The target is a DUF465 domain-containing protein from Deltaproteobacteria bacterium RBG_13_65_10; the sequence used here may be a single domain of it.

Target sequence: MDAKDEALIAEVAKENEELKKLWEEHLEYKRKIGNLDGRPYLTAEQEIERKRLQKYKLAGKDRIEEIVRPYRQ

Starting design, a 75-residue minibinder: SLEVDKQQYKDYKQQRKELVELLKRLIKDLEKAIKDGKSKKEVERIFNLVMAVIDLIIDVYPYIQRARARIRAAQ

Modelled complex:
């Protein structure tokens, strides 16, 4: 997401609690994935956890886009 | 927008591809562990990892289909 998208999300989140929660979760998933990617290698268990986090992150982005899309136009 | 929908489709397909590659590797690990006579606990651990990846592949499929449907609706 670029800076324009993030500014729009922040503005809409002031009046939309679902979006606020989804955005907070998105940032947490991104942080957790980044921590795993900072390691020299991942165990199989860690690789699966990374894939699970990415699945949640992508699903959250879908819902965020549904909420935000009417505000873009 | 169509651009966002196309990117989401690409992202889910990439995730599925990576999960299939991980599955293939874990299946080879399981076969080797059995052949090498590893403990029941070690074989069961790898089997559970295989099953977890299969579950993730199944979970990703509906997201791929929804993303494709959104692209078709936008055209």
């Amino acid at each position: 997401m670029d800076a324009k998208d993030e500014a729009l999300i922040a503005e809409v989140a002031k009046e939309n609690e679902e979006l606020k929660k989804l955005w907070e979760e998105h940032l947490e998933y991104k942080r957790k994935i980044g921590n795993l990617d900072g390691r020299p290698y991942l165990t199989a268990e860690q690789e699966i956890e990374r894939k699970r986090l990415q699945k949640y992150k992508l699903a959250g982005k879908d819902r965020i886009e549904e909420i935000v899309r009417p505000y873009r136009q | 927008s169509l651009e966002v929908d196309k990117q989401q489709y690409k992202d889910y397909k990439q995730q599925r591809k990576e999960l299939v590659e991980l599955l293939k590797r874990l299946i080879k690990d399981l076969e080797k562990a059995i052949k090498d006579g590893k403990s029941k606990k070690e074989v069961e651990r790898i089997f559970n990892l295989v099953m977890a990846v299969i579950d993730l592949i199944i979970d990703v499929y509906p997201y791929i289909q929804r993303a494709r449907a959104r692209i078709r609706a936008a055209q």

The site is a helical stretch of the target running from Ala44 to Arg69. It is acidic at one end (Glu45, Glu47), basic in the middle (Lys51, Arg52, Lys55) and of mixed charge at the other end (Lys61, Asp62, Glu65, Arg69), with nonpolar surface at Ile48, Leu58 and Ala59. The binder lays two helices against it.

All structures and outcomes described here come from computer models and have not been checked by experiment. Each step makes a substitution in the working design, meaning the best binder so far, and is judged against it.

## Step 1: Gln8→Lys

Gln8→Lys, in the binder's first helix, is predicted to diminish binding sharply and is not kept. Gln8 rests against target Asp62 and hydrogen bonds to it. Lysine forms a salt bridge with Asp62 and also reaches target Glu65, but it brings a positive charge close to target Arg69. Binder Asp5 loses its salt bridge to that arginine, binder Val4 leaves Glu65, and binder Tyr12 loses its hydrogen bond to the backbone of target Ala59. The repulsion and the disturbance nearby probably outweigh the new charge pair.

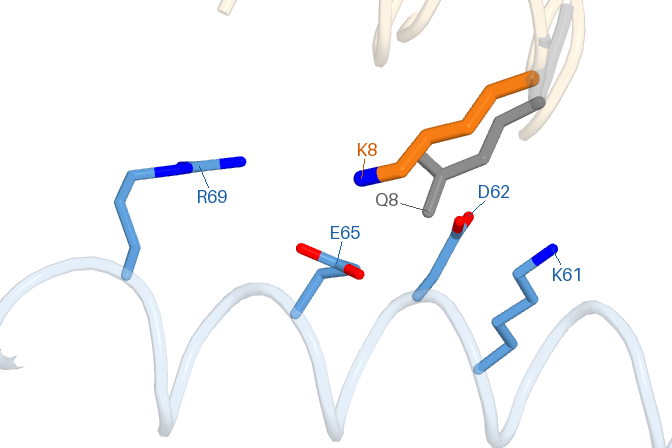
Gln8→Lys, with the old side chain in gray, the new one in orange, and target Lys61, Asp62, Glu65 and Arg69 in blue. Each close-up shows one of several predicted models, with close polar atoms joined by dashes; the text follows the consensus of the predictions, so the two can differ.

## Step 2: Glu18→Gln

With Glu18→Gln, the design is expected to be a weaker binder, so glutamate stays. This first-helix residue forms a salt bridge with target Lys51. Glutamine is nearly the same size and still hydrogen bonds to the lysine, which suggests that the negative charge itself is useful opposite the basic middle of the site.

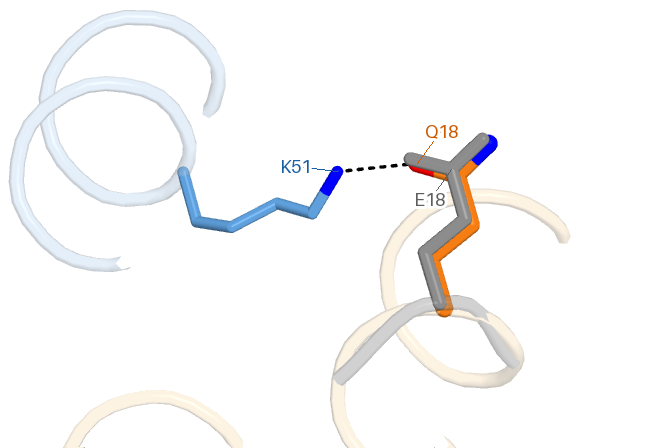
Glu18→Gln beside target Lys51.

## Step 3: Leu49→Val

Leu49→Val, in the second helix, is predicted to diminish binding greatly and is discarded. Both side chains lie against target Glu45 and Ile48, so the contacts alone do not explain the drop. Valine is shorter and branches right next to the backbone, a shape that may fit this spot poorly.

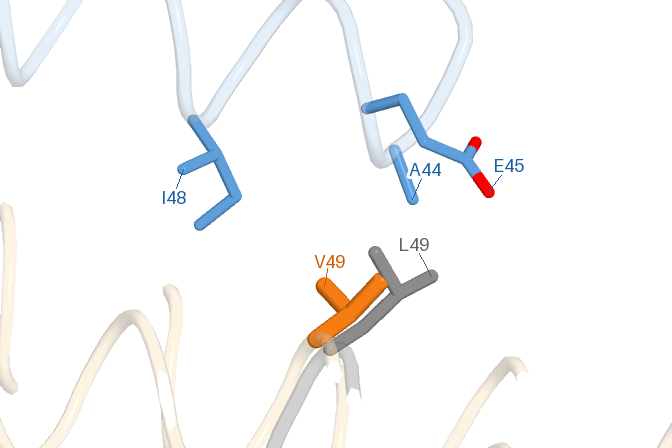
Leu49→Val with target Ala44, Glu45 and Ile48.

## Step 4: Val4→Glu

A weaker binder is expected from Val4→Glu, and the working design is unchanged. Val4, near the start of the first helix, sits against target Glu65. Glutamate gives up that packing and finds a salt bridge with target Arg72, but it also lies near the target's own Asp5 and Glu65. Repulsion from these acids plausibly costs more than the bridge returns.

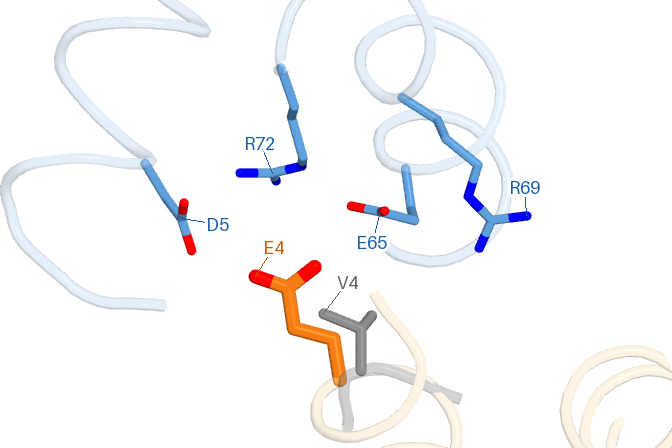
Val4→Glu among target Asp5, Glu65, Arg69 and Arg72.

## Step 5: Leu56→Asp

Leu56→Asp is predicted to diminish binding and is set aside. From the middle of the second helix, Leu56 leans on target Arg52 and Lys55. Aspartate forms salt bridges with both, and binder Leu22 gains contact with target Ile48, but the packing of position 56 against Lys55 goes. Lysine and arginine carry their charges on long hydrocarbon stems, and covering those stems may be worth more here than pairing with the tips, especially as aspartate is costly to pull out of water.

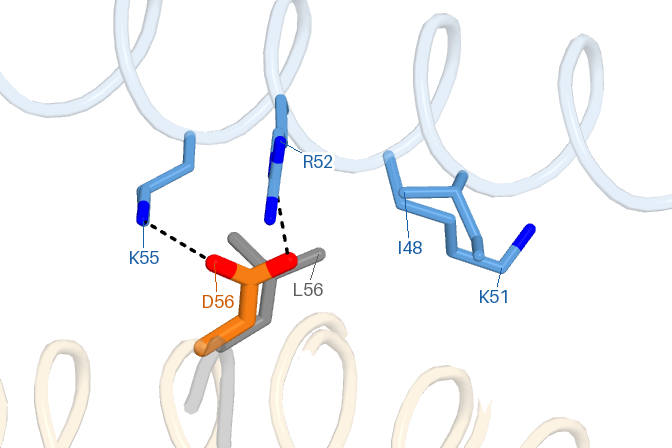
Leu56→Asp facing target Ile48, Lys51, Arg52 and Lys55.

## Step 6: Leu56→Ala

The Leu56→Ala variant is expected to be a much weaker binder, and leucine again stays. The variant cannot be placed reliably on the target, so there are no new contacts to interpret. A likely reason for the loss is that a lone methyl group is too small to fill the space leucine occupies against target Arg52 and Lys55.

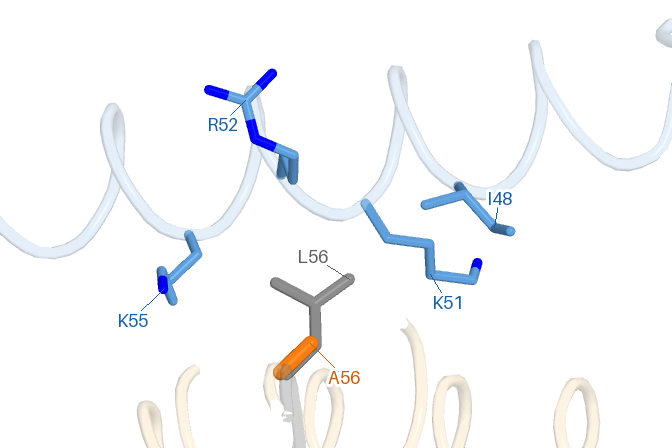
Leu56→Ala with target Ile48, Lys51, Arg52 and Lys55.

## Step 7: Arg70→Phe

Near the end of the second helix, Arg70→Phe is predicted to diminish binding and is not adopted. Arg70 forms a salt bridge with target Asp62, whereas phenylalanine makes no lasting contact with the target. The cost probably comes from removing a positive partner of Asp62 with nothing to take its place.

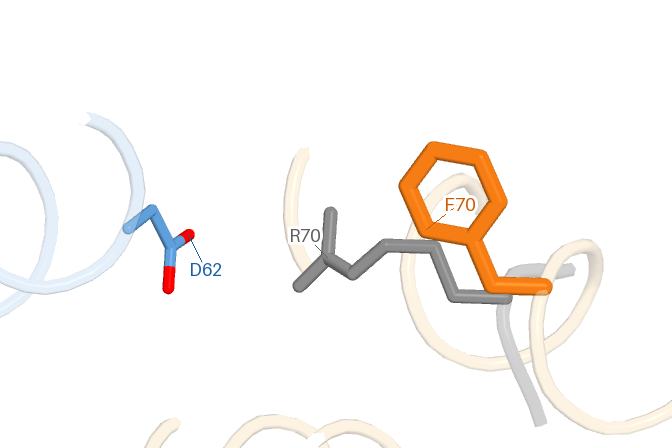
Arg70→Phe and target Asp62.

## Step 8: Tyr63→Leu

Tyr63→Leu, also in the second helix, is predicted to boost binding and enters the working design. Tyrosine lies against target Ala59, while leucine only grazes target Lys55 in this model, so the contacts offer no clear reason for the gain. Leucine is smaller and generally favors helices more than tyrosine does, and either property could help.

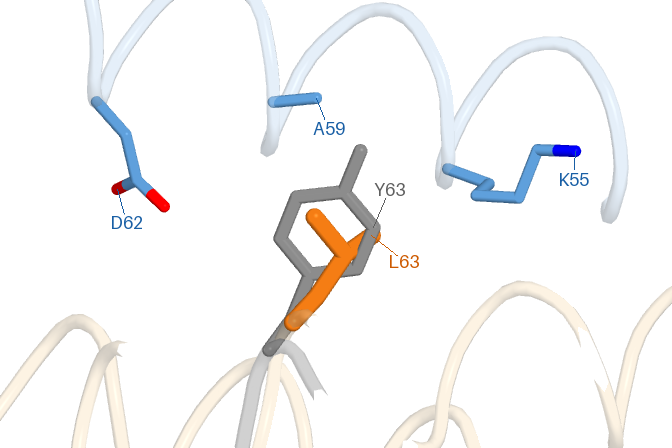
Tyr63→Leu near target Lys55, Ala59 and Asp62.

## Step 9: Leu49→Asn

With Leu49→Asn, the design is expected to be a stronger binder, and Asn49 is carried forward alongside Leu63. Asparagine keeps leucine's packing against target Glu45 and Ile48 and adds a hydrogen bond to Glu45. Like leucine, it branches one carbon farther from the backbone than valine does. The position therefore seems to prefer that outline, and to benefit when the tip can also bond to the neighboring acid.

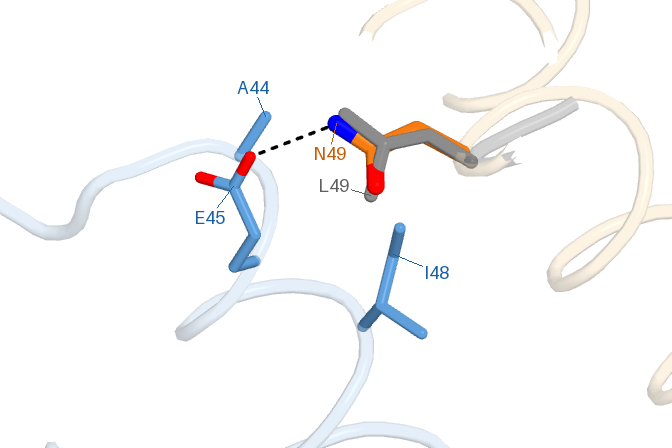
Leu49→Asn beside target Ala44, Glu45 and Ile48.

## Step 10: Lys6→Leu

Lys6→Leu leaves predicted binding about the same and is not retained. Neither side chain at this first-helix position has a persistent contact with the target. That is consistent with the interface being indifferent even to a swap from charged to nonpolar.

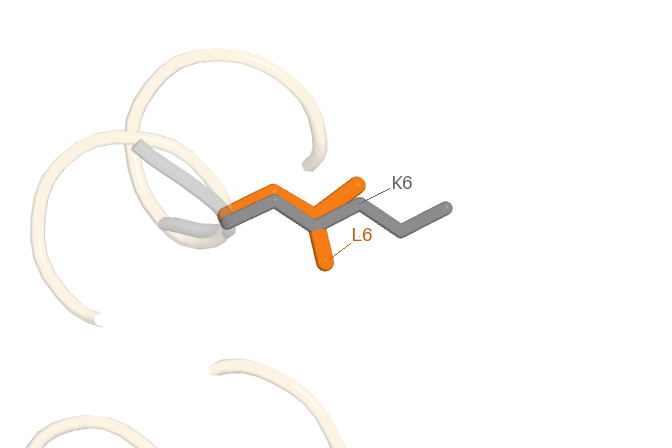
Lys6→Leu, with no target residue near enough to be drawn.

## Step 11: Leu26→Ala

Little change in binding is expected from Leu26→Ala, so the working design keeps leucine. Leu26, in the first helix, only brushes target Ala44 and Ile48. Alanine loses that light touch, while far along the helix binder Gln8 settles against target Asp62. Position 26 appears to be peripheral, in contrast to position 56, where the same shortening is very costly.

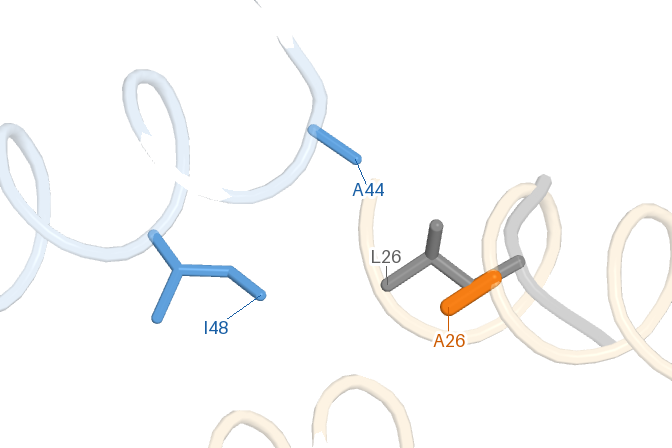
Leu26→Ala with target Ala44 and Ile48.

## Step 12: Leu56→Val

Leu56→Val is predicted neither to boost nor to diminish binding appreciably, and it is not taken up. Where leucine rests on target Arg52 and Lys55, valine only skims them and Lys51. Elsewhere, binder Leu22 gains packing against target Lys51, and binder Leu63 against target Ala59. Set beside aspartate and alanine, valine may preserve just enough nonpolar bulk for its neighbors to make up the difference.

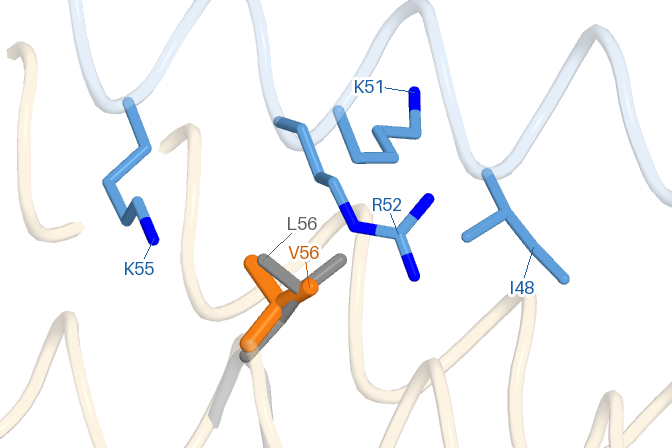
Leu56→Val opposite target Ile48, Lys51, Arg52 and Lys55.

## Step 13: Gln8→Phe

Gln8→Phe is predicted to boost binding and joins the working design. Glutamine's hydrogen bond to target Asp62 gives way to a ring lying across target Leu58, Lys61, Asp62 and Glu65. The rest of the first helix adjusts: binder Tyr12 loses its hydrogen bonds to the target backbone at Leu58 and Ala59, and binder Gln15 moves its hydrogen bond from the backbone of target Lys51 to that of Gln54.

Broad packing on the leucine and the stems of the charged residues seems to more than repay the lost bonds. Unlike lysine at this position, phenylalanine also brings no positive charge toward target Arg69.

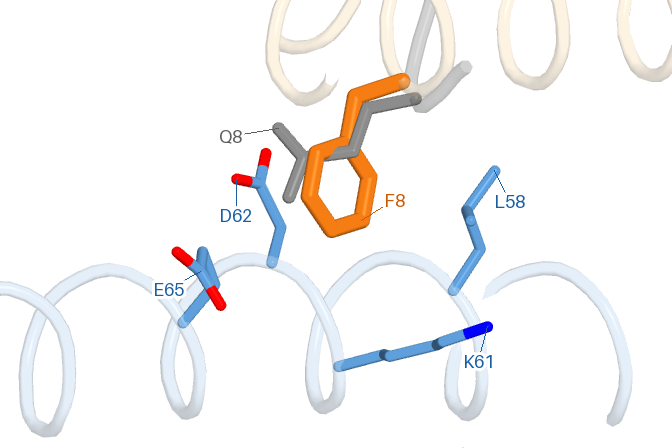
Gln8→Phe with target Leu58, Lys61, Asp62 and Glu65.

## Step 14: Val60→Ile

The Val60→Ile variant is expected to bind about as well as the working design, and valine stays. Val60, in the second helix, sits against target Lys55. Isoleucine makes only glancing contact with that residue despite its extra carbon, so the added bulk apparently finds no useful surface to cover.

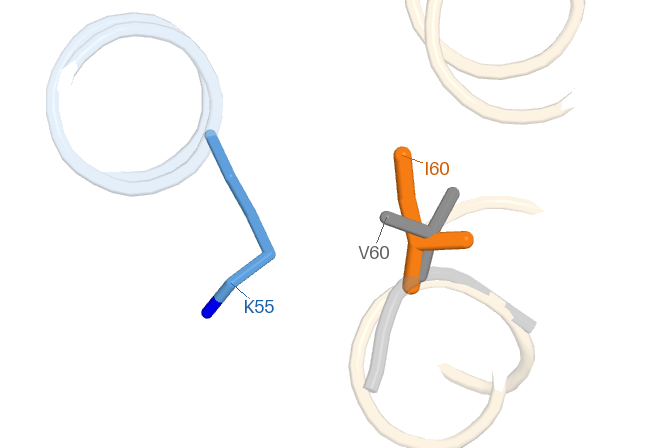
Val60→Ile next to target Lys55.

## Step 15: Asp5→Glu

Predicted binding holds roughly steady with Asp5→Glu in the binder's first helix, and the substitution is left out. Either acid forms a salt bridge with target Arg69. The longer glutamate also comes near the like charge of target Asp62, while binder Arg66 gains a salt bridge to that same residue. These effects may cancel, or both may be minor beside the preserved pairing with Arg69.

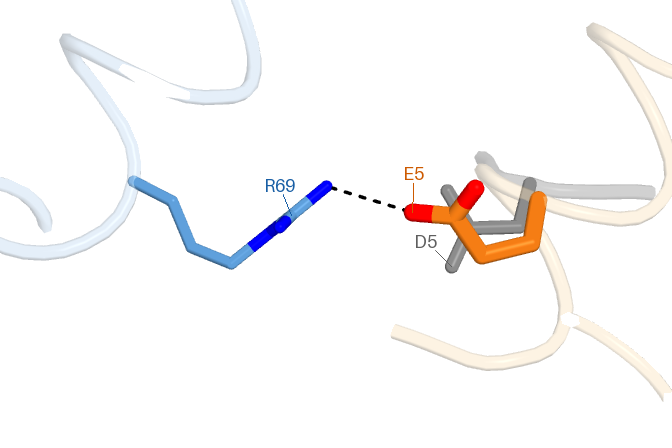
Binder Asp5→Glu and target Arg69.

## Step 16: Arg70→Ile

Arg70→Ile is expected to give neither a stronger nor a weaker binder, so arginine remains. Isoleucine loses the salt bridge to target Asp62 and has no stable target contact, and binder Leu22 slips off target Glu47. However, binder Arg66 now forms salt bridges with target Asp62 and Glu66. No such replacement appears with Arg70→Phe, which may explain the different outcomes, although the two substitutions are made in different working designs.

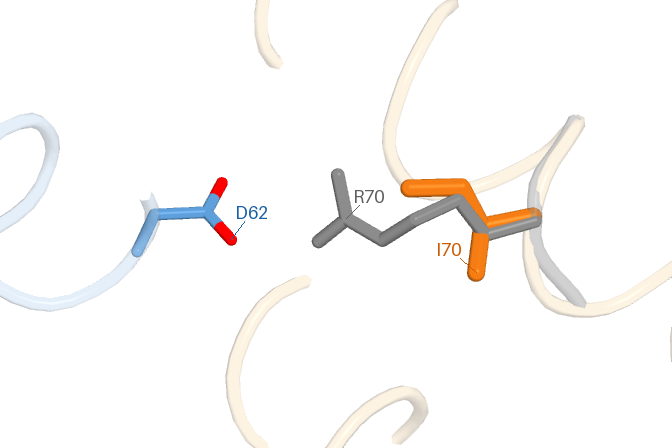
Arg70→Ile and target Asp62.

## The final design

The best design overall is Gln8→Phe/Leu49→Asn/Tyr63→Leu. It is expected to be a much stronger binder than the starting design, and its interface is modelled with confidence.

Final sequence: SLEVDKQFYKDYKQQRKELVELLKRLIKDLEKAIKDGKSKKEVERIFNNVMAVIDLIIDVYPLIQRARARIRAAQ

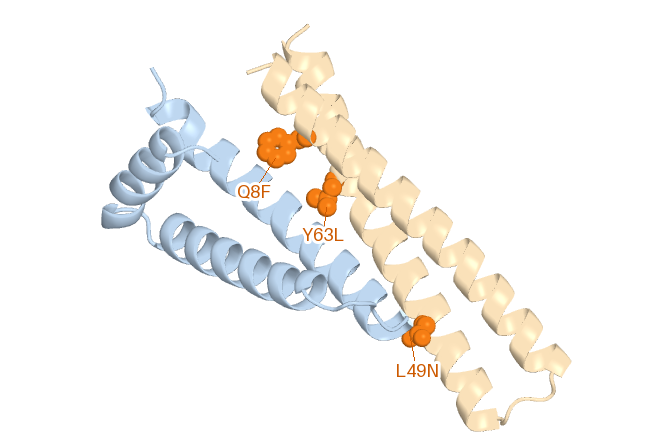
The whole final complex, with the target in pale blue, the binder in pale orange and the side chains that differ from the start as orange spheres.

## What this target wants from a binder

Although the site is highly charged, the predictions favor nonpolar packing at binder positions 8 and 56. Position 8 does best with an aromatic ring spread over target Leu58, Lys61, Asp62 and Glu65. Position 56 needs a side chain such as leucine or valine against target Arg52 and Lys55. At position 49 the predictions favor asparagine, which has a leucine-like shape and hydrogen bonds to target Glu45. At position 63 they prefer leucine to tyrosine, with the leucine resting on target Ala59 in the final model.

Around this packing, the predictions favor an acid at binder position 18 for target Lys51 and an arginine within reach of target Asp62, from position 70 or perhaps 66. Either acid serves at binder position 5, opposite target Arg69. Binder Asp11, Tyr12, Gln15, Leu19, Leu22 and Val53 add packing, and binder Arg25, Arg45 and Asp59 pair with target Glu47, Glu45 and Lys55 respectively, but no substitution tests how much these contribute.

The choices predicted to diminish binding are lysine at position 8 and glutamate at 4, each of which gains a salt bridge but approaches a like charge; alanine or aspartate at 56; valine at 49; and removing the charge at 18 or 70 with nothing to replace it. The substitutions tried at positions 6, 26 and 60 make little predicted difference.